The starting design is an 83-residue minibinder with no reliably predicted way of sitting on its target, a bacterial envelope stress response protein of the Asp23/Gls24 family.

Target sequence: MSDLHVDGMGVSAGVVETIVAIATQEVDGVASVGSAKVSGLRGMISNKVSGNTGIDVHIGENDHLTIAVHIVALYGAVLPELAESVRAAISDAVTTQVGAHIDSIDVYVEGLKRDR

Starting binder sequence: GPSFRIHYEFNFENPIARELYKLMKERNPDEIEKLKEDPEKYSIFLNKFVDKVDEIEDSSEDPLEVAEEKVDELAEFIKELLQ

Structure prediction before any mutation:
């Protein structure tokens, strides 16, 4: 159930997660993708192979995608504008690189961080 | 297009931020809830809130007394936002 089939080709949820992570990290105002605590105790006891913690891609039975992304924003960002930029970047990357239909995009803003 | 939602799930690890936000909710509960209904205003408030946390951390004065001052400043700011 983790494969998406587009034009006779299988695309794993993990590949979609990677595309989403890269698109999100490129948006100005995003300090990081994922929670600051992802690599702590939860990371130590999880044996999931996904390298894109903080991104959740669900492939429905209709081959539509439901996407959730967790970000930490840079200090001073206008959060609704930042989140819309993230949504647009994800939509563009997934449409262009995967060609799949997206039912929803949820953006979770979990923190603010100064640029270091 | 797809449905789109923004969620604010802040985890305040900074103890000054945690205490200041607790005070804000205790003294301005209706205003905080009203801000959460307007993501743009909530975002503006949260950025101002972070500024006030920084001011407390940078101050050489009694942190408790400075925190009280910052709560008052934030409360006035919320009133301006909600007009």
């Amino acid at each position: 159930m983790s494969d998406l089939h587009v034009d006779g080709m299988g695309v794993s949820a993990g590949v979609v997660e990677t595309i989403v992570a890269i698109a999100t990290q490129e948006v100005d105002g995003v300090a990081s993708v994922g929670s600051a605590k992802v690599s702590g105790l939860r990371g130590m006891i999880s044996n999931k192979v996904s390298g894109n913690t903080g991104i959740d891609v669900h492939i429905g039975e209709n081959d539509h995608l439901t996407i959730a992304v967790h970000i930490v924003a840079l200090y001073g960002a206008v959060l609704p504008e930042l989140a819309e930029s993230v949504r647009a970047a994800i939509s563009d990357a997934v449409t262009t690189q995967v060609g799949a239909h997206i039912d929803s995009i949820d953006v979770y803003v979990e923190g603010l961080k100064r640029d270091r | 297009g797809p449905s789109f939602r923004i969620h604010y799930e802040f985890n305040f690890e900074n103890p000054i931020a945690r205490e200041l936000y607790k005070l804000m909710k205790e003294r301005n509960p209706d205003e905080i809830e009203k801000l959460k209904e307007d993501p743009e205003k909530y975002s503006i408030f949260l950025n101002k809130f972070v500024d006030k946390v920084d001011e407390i951390e940078d101050s050489s004065e009694d942190p408790l007394e400075v925190a009280e001052e910052k709560v008052d400043e934030l409360a006035e700011f919320i009133k301006e936002l909600l007009q």

Every structure and binding effect described here is computed, not measured. Each variant is made from the reference, the best design so far, and compared with it. Mutations are always in the binder.

What happens with P to T at position 2 in the opening loop, plus P to S at position 39 and D to N at position 54 in helix 3?

Result: Predicted binding is about the same, so the starting design remains the reference. Neither design settles convincingly on the target, leaving no contacts to compare.

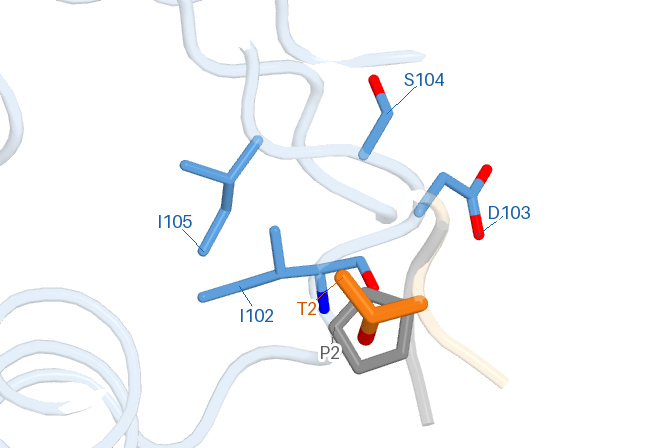
P to T at position 2, with the old side chain gray, the new one orange and target residues I102 to I105 blue. The close-ups each come from a single predicted structure, whose polar contacts are dashed; the text counts only contacts that most of the models share.

What follows from E to F at position 13, in a loop, with D to S at position 51 in helix 3?

Result: Predicted affinity decreases, and neither mutation is kept. The binder's placement is still uncertain, so contacts cannot explain the decline.

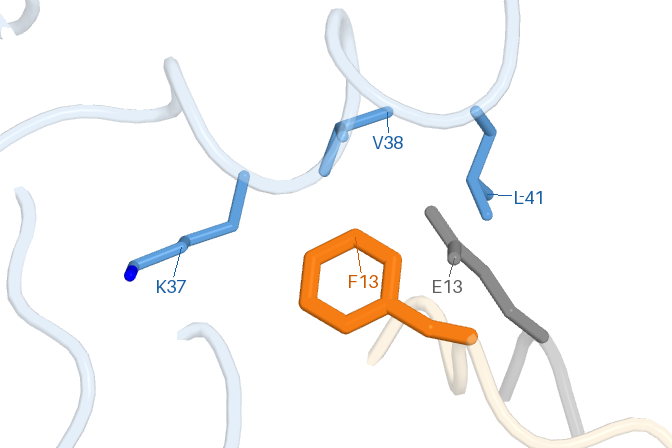
E to F at position 13, with target K37, V38 and L41.

How does the binder fare with G to S at position 1, its tip, and I to V at position 6 in strand 1?

Result: Predicted binding is stronger, and this variant becomes the reference. The binder now has a credible placement, with V6 against A83 in a target helix and S1 making no lasting contact. Valine may fit more easily than isoleucine, but the two mutations' effects cannot be separated.

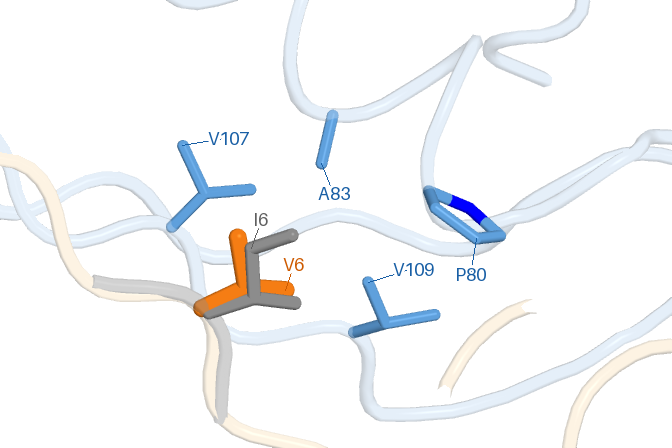
I to V at position 6, with target P80, A83, V107 and V109.

What does E to Y at position 40, in helix 3, do alone?

Result: Predicted affinity increases greatly, and Y40 is carried forward. The glutamate touches only target P80, whereas tyrosine spreads across target V78, P80 and E81. The ring probably buries more nonpolar surface, and removing a negative charge near target E81 may also help.

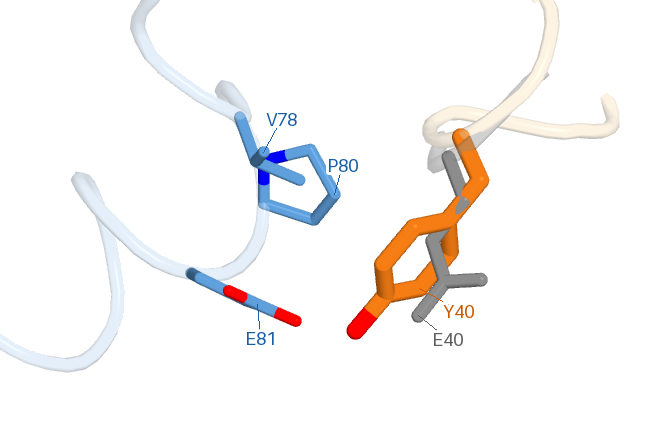
E to Y at position 40, with target V78, P80 and E81.

What is the effect of N to E at position 14, in the loop after strand 1?

Result: Predicted binding is weaker, so N14 stays. The asparagine has no regular partner, and glutamate only grazes target G40. Elsewhere, binder F10 meets target L79, while binder E9 comes close to target E110. Repulsion between these two acids may contribute in this variant.

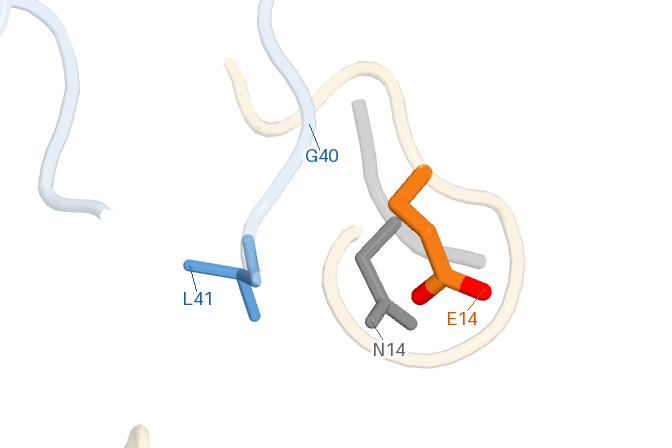
N to E at position 14, with target G40 and L41.

What comes of H to Y at position 7 in strand 1, together with F to I at position 10 in the following loop?

Result: Predicted affinity increases, and both mutations join the reference. Y7 keeps the histidine's packing against target D106 and Y108 and its backbone hydrogen bonds with target V107 and V109, but loses the hydrogen bond to D106. Where F10 spans target V109, E110 and G111, I10 touches just E110. Binder F4 also leaves target I105. These losses do not explain the gain, and neither mutation can be credited alone.

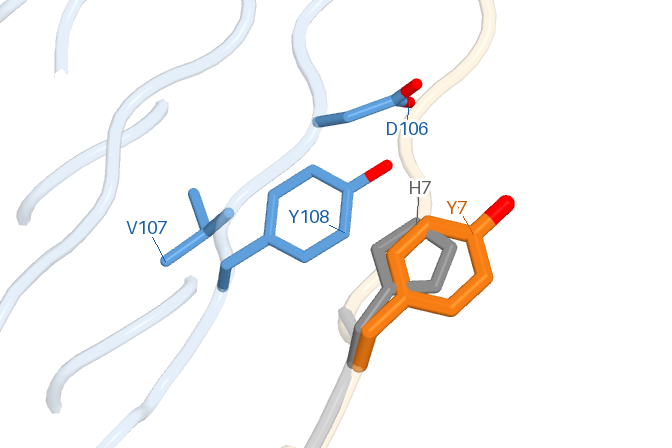
H to Y at position 7, with target D106, V107 and Y108.

How do F to E at position 4 in strand 1 and L to E at position 64 in helix 4 compare with the reference?

Result: Predicted binding is much weaker, and both are dropped. F4 lies across target A83, E84, R87 and V107, while glutamate reaches only R87. Binder P2 loses target D103, and binder R5 loses its backbone bond with target I105. Removing the ring plausibly loosens this end of the strand, although position 64, away from the interface, could matter through the binder's fold.

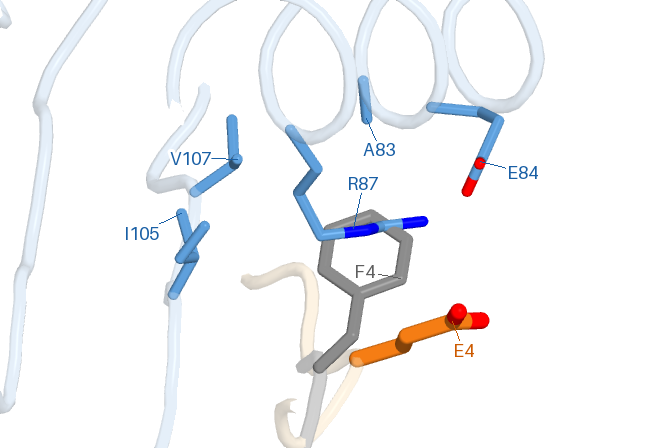
F to E at position 4, with target A83, E84, R87, I105 and V107.

What if strand 1 takes V to L at position 6, Y to H at position 7 and Y to F at position 8?

Result: Predicted affinity is essentially unchanged, and the reference stands. L6 adds target P80 and V107 to the contact with A83, H7 regains the hydrogen bond to target D106, and F8 touches target L79 and V109 as tyrosine does. Gains and losses may be cancelling.

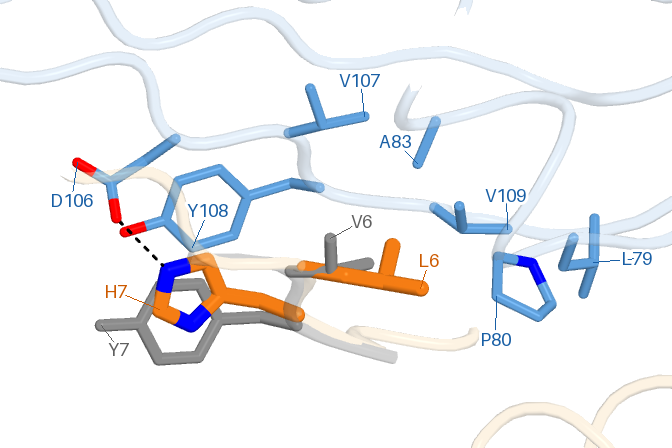
Y to H at position 7 and V to L at position 6, with target residues including P80, A83, D106 and V107.

What follows from P to A at position 2, S to I at position 3 and F to M at position 4, around the start of strand 1?

Result: Predicted affinity decreases sharply, and none is kept. A2 holds target I102 but loses D103, I3 preserves the backbone bonds with target D103 and I105, and M4 loses target V107. Farther away, binder D51 loses target Y75 and its salt bridge with target R114. Flexible methionine may replace the ring poorly, though any of the three could be responsible.

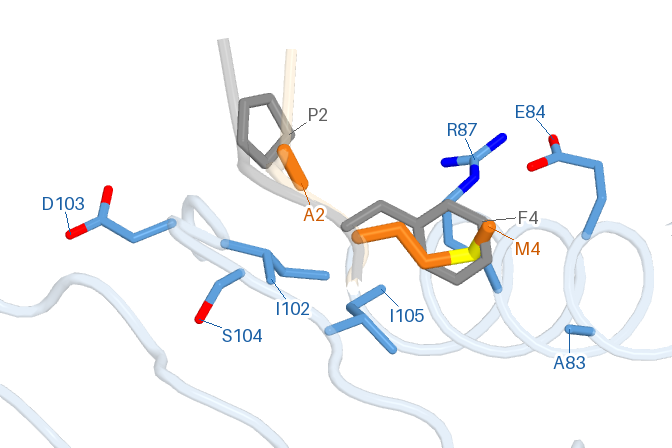
F to M at position 4 and P to A at position 2, with target A83, E84, R87 and I102 to I105.

What do the loop mutations P to N at position 2 and N to E at position 14 do together?

Result: Predicted binding holds about level, and the reference is retained. N2 only brushes target I102 and D103, against which proline rests, and neither residue at position 14 engages the target. This suggests that the proline's packing is dispensable and that E14 need not be costly in every setting.

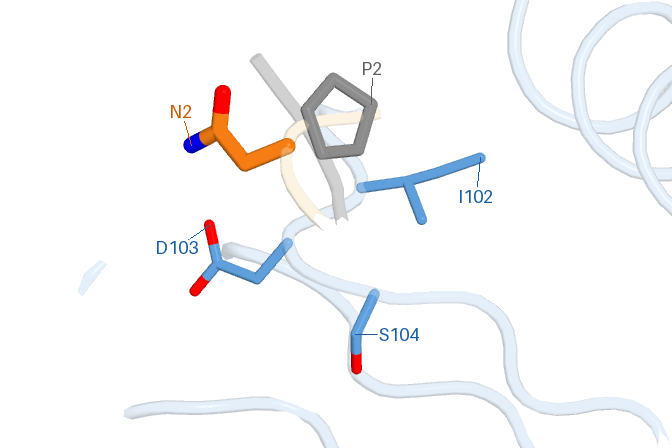
P to N at position 2, with target I102, D103 and S104.

What happens when helix 3 takes L to W at position 46 and N to D at position 47?

Result: The variant has weaker predicted binding and is set aside. W46 rests against target L112, which leucine hardly reaches. D47 keeps target Y75 and the hydrogen bond to the G76 backbone, but loses the packing against G76 and the bond to the A77 backbone. Unlike asparagine, aspartate cannot donate a side-chain hydrogen bond, which may suit this target loop less well. The bulky tryptophan could also contribute.

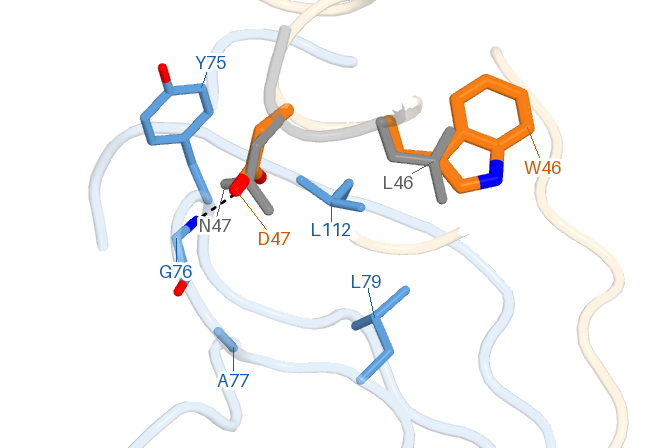
N to D at position 47 and L to W at position 46, with target Y75, G76, A77, L79 and L112.

How does the binder respond to Y to E at position 7 in strand 1 and P to F at position 39 in helix 3?

Result: Predicted binding is far weaker, and both are discarded. In the reference, Y7 lies against target D106 and Y108, and P39 against target P80. The variant has no dependable placement. An acid beside target D106, or a large ring replacing compact proline, could plausibly be the cause.

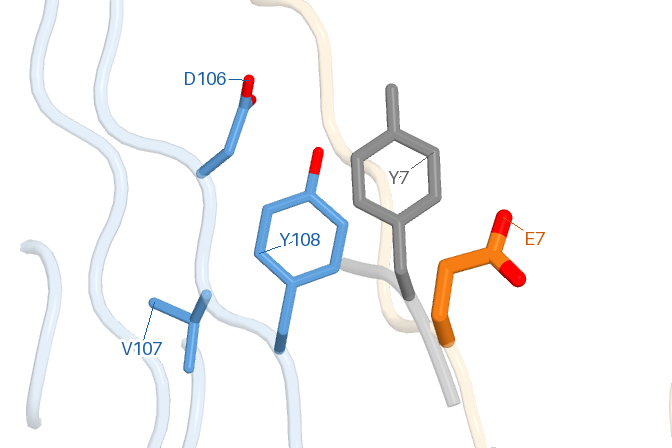
Y to E at position 7, with target D106, V107 and Y108.

What comes of R to P at position 5 and Y to H at position 7 in strand 1, plus A to I at position 67 in helix 4?

Result: Predicted affinity decreases, leaving the reference in place. R5 pairs through its backbone with target I105 and V107, whereas P5 instead meets target P80 and R87. Binder S3 also loses its backbone bonds with target D103 and I105. H7 stays paired but leaves target D106, and position 67 remains outside the interface. Proline lacks a backbone amide hydrogen, so it is the likeliest cause of the unzipping, though it is not tested alone.

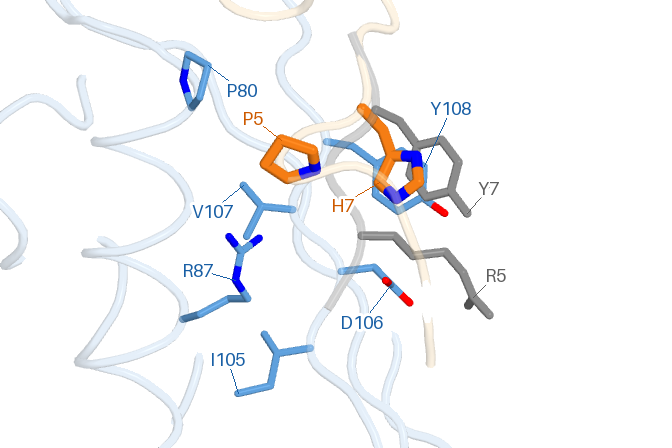
Y to H at position 7 and R to P at position 5, with target P80, R87 and I105 to Y108.

What is the effect of E to K at position 9, just after strand 1, with L to M at position 46 in helix 3?

Result: A large decrease in predicted affinity rules the pair out. K9 removes the like-charge approach to target E110 and keeps the backbone bond with target V109, but loses the packing against target Y108. M46 gains firmer contact with target L112. Losing Y108 may matter, but the contacts hardly account for so large a drop.

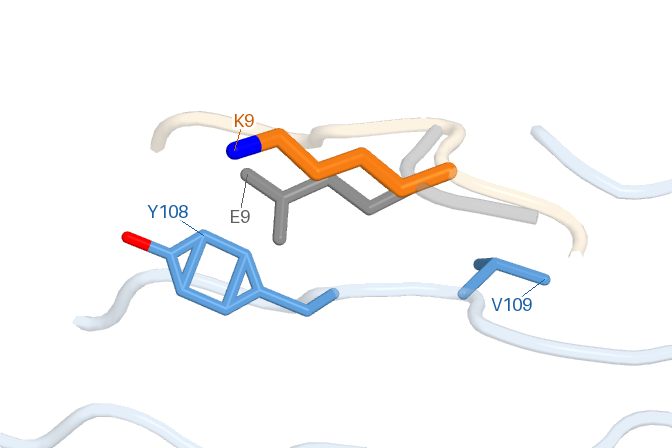
E to K at position 9, with target Y108 and V109.

What does Y to F at position 8, in strand 1, do by itself?

Result: Predicted binding is much weaker, so Y8 stays. Both rings lie against target L79 and V109, so the contacts do not show why the hydroxyl matters. The same mutation is tolerated alongside L6 and H7, which suggests that those neighbours compensate.

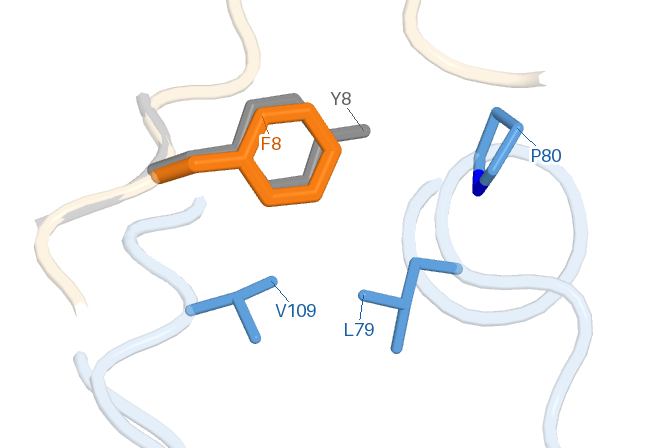
Y to F at position 8, with target L79, P80 and V109.

What happens with S to H at position 3 in strand 1 and S to M at position 43 in helix 3?

Result: Predicted affinity decreases steeply, and both serines remain. The variant cannot be placed reliably. In the reference, S3 pairs with the backbone of target D103 and I105, while S43 hydrogen-bonds to the backbone of target A77 and L79. Methionine lacks the hydroxyl and may be too long for that spot, although the histidine may share the blame.

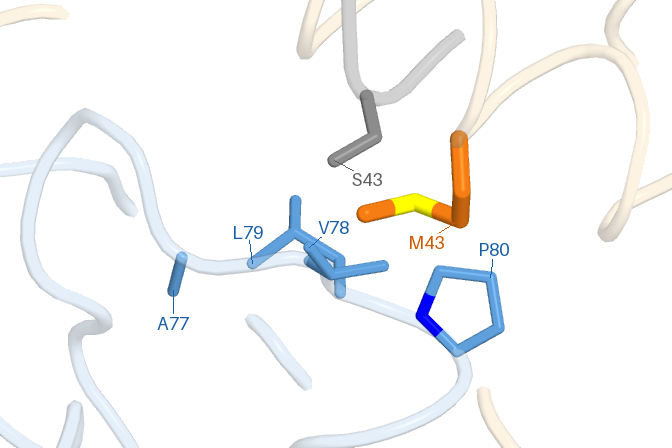
S to M at position 43, with target A77, V78, L79 and P80.

What follows from N to E at position 11 in a loop, D to K at position 30 in helix 2 and D to E at position 54 in helix 3?

Result: Predicted binding is stronger, and all three enter the reference. E11 keeps the backbone bond with target E110, E54 keeps the salt bridge with target R114, and position 30 has no steady partner. Binder I10 gains target G111. The longer acid may reach R114 more comfortably, but such similar contacts leave the cause open.

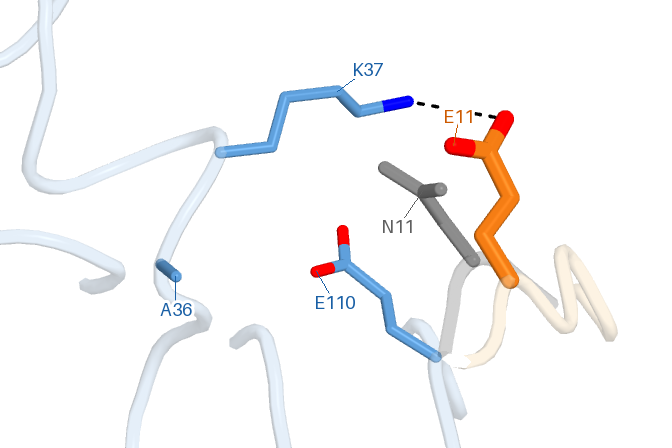
N to E at position 11, with target A36, K37 and E110.

How does the binder fare with V to A at position 6 in strand 1 and E to S at position 11 in the following loop?

Result: Predicted affinity decreases, and the reference is unchanged. A6 only skims target A83, where valine sits firmly. S11 adds a hydrogen bond to the backbone of target E110, and binder I10, F12 and L46 gain target L112. However, binder E9 loses target Y108, and I10 leaves E110. Either the smaller alanine or the shifted loop could be responsible.

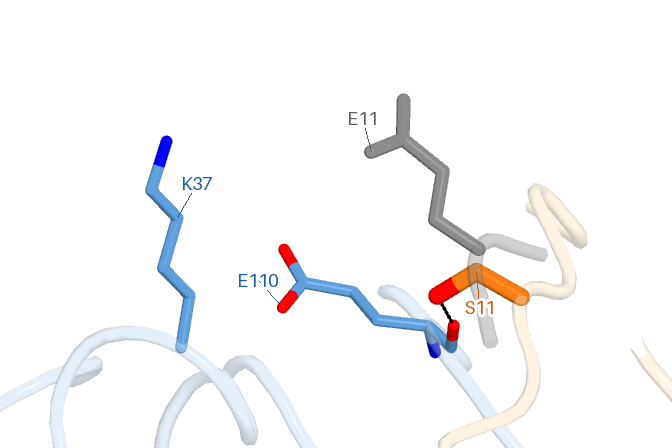
E to S at position 11, with target K37 and E110.

The best design overall is the variant that introduces E11, K30 and E54, and it also inherits S1, V6, Y7, I10 and Y40. Its predicted binding is far stronger than the starting design's, and its interface is modelled with confidence.

Final binder sequence: SPSFRVYYEIEFENPIARELYKLMKERNPKEIEKLKEDPYKYSIFLNKFVDKVEEIEDSSEDPLEVAEEKVDELAEFIKELLQ

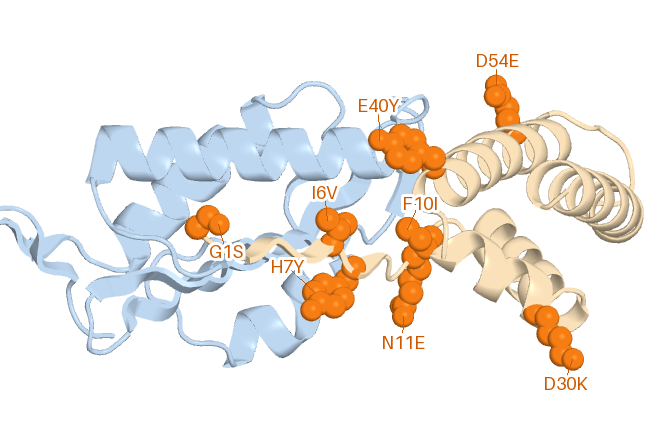
The final complex, with the target pale blue, the binder pale orange and side chains that differ from the start as orange spheres.

The predictions favor a binder that pairs with the target's strand, using the backbone at positions 3, 5, 7, 9 and 11 along target D103 to E110. The preferred side chains are phenylalanine at 4 against the target helix, a branched nonpolar residue at 6 against target A83, and rings at 7 and 8, with tyrosine the safer choice at 8.

Helix 3 supplies the other half of the interface. Tyrosine at 40, over target V78, P80 and E81, gives the clearest single predicted gain. The predictions also favor small hydrogen-bonding side chains at 43 and 47 for the target's backbone, and acids at 51 and 54 facing target Y75 and R114.

They disfavor variants with proline within the strand, acids at 4 or 7, alanine at 6, lysine at 9, methionine at 4 or 43, or aspartate at 47. Each of these cautions comes from combined mutations and so remains an inference.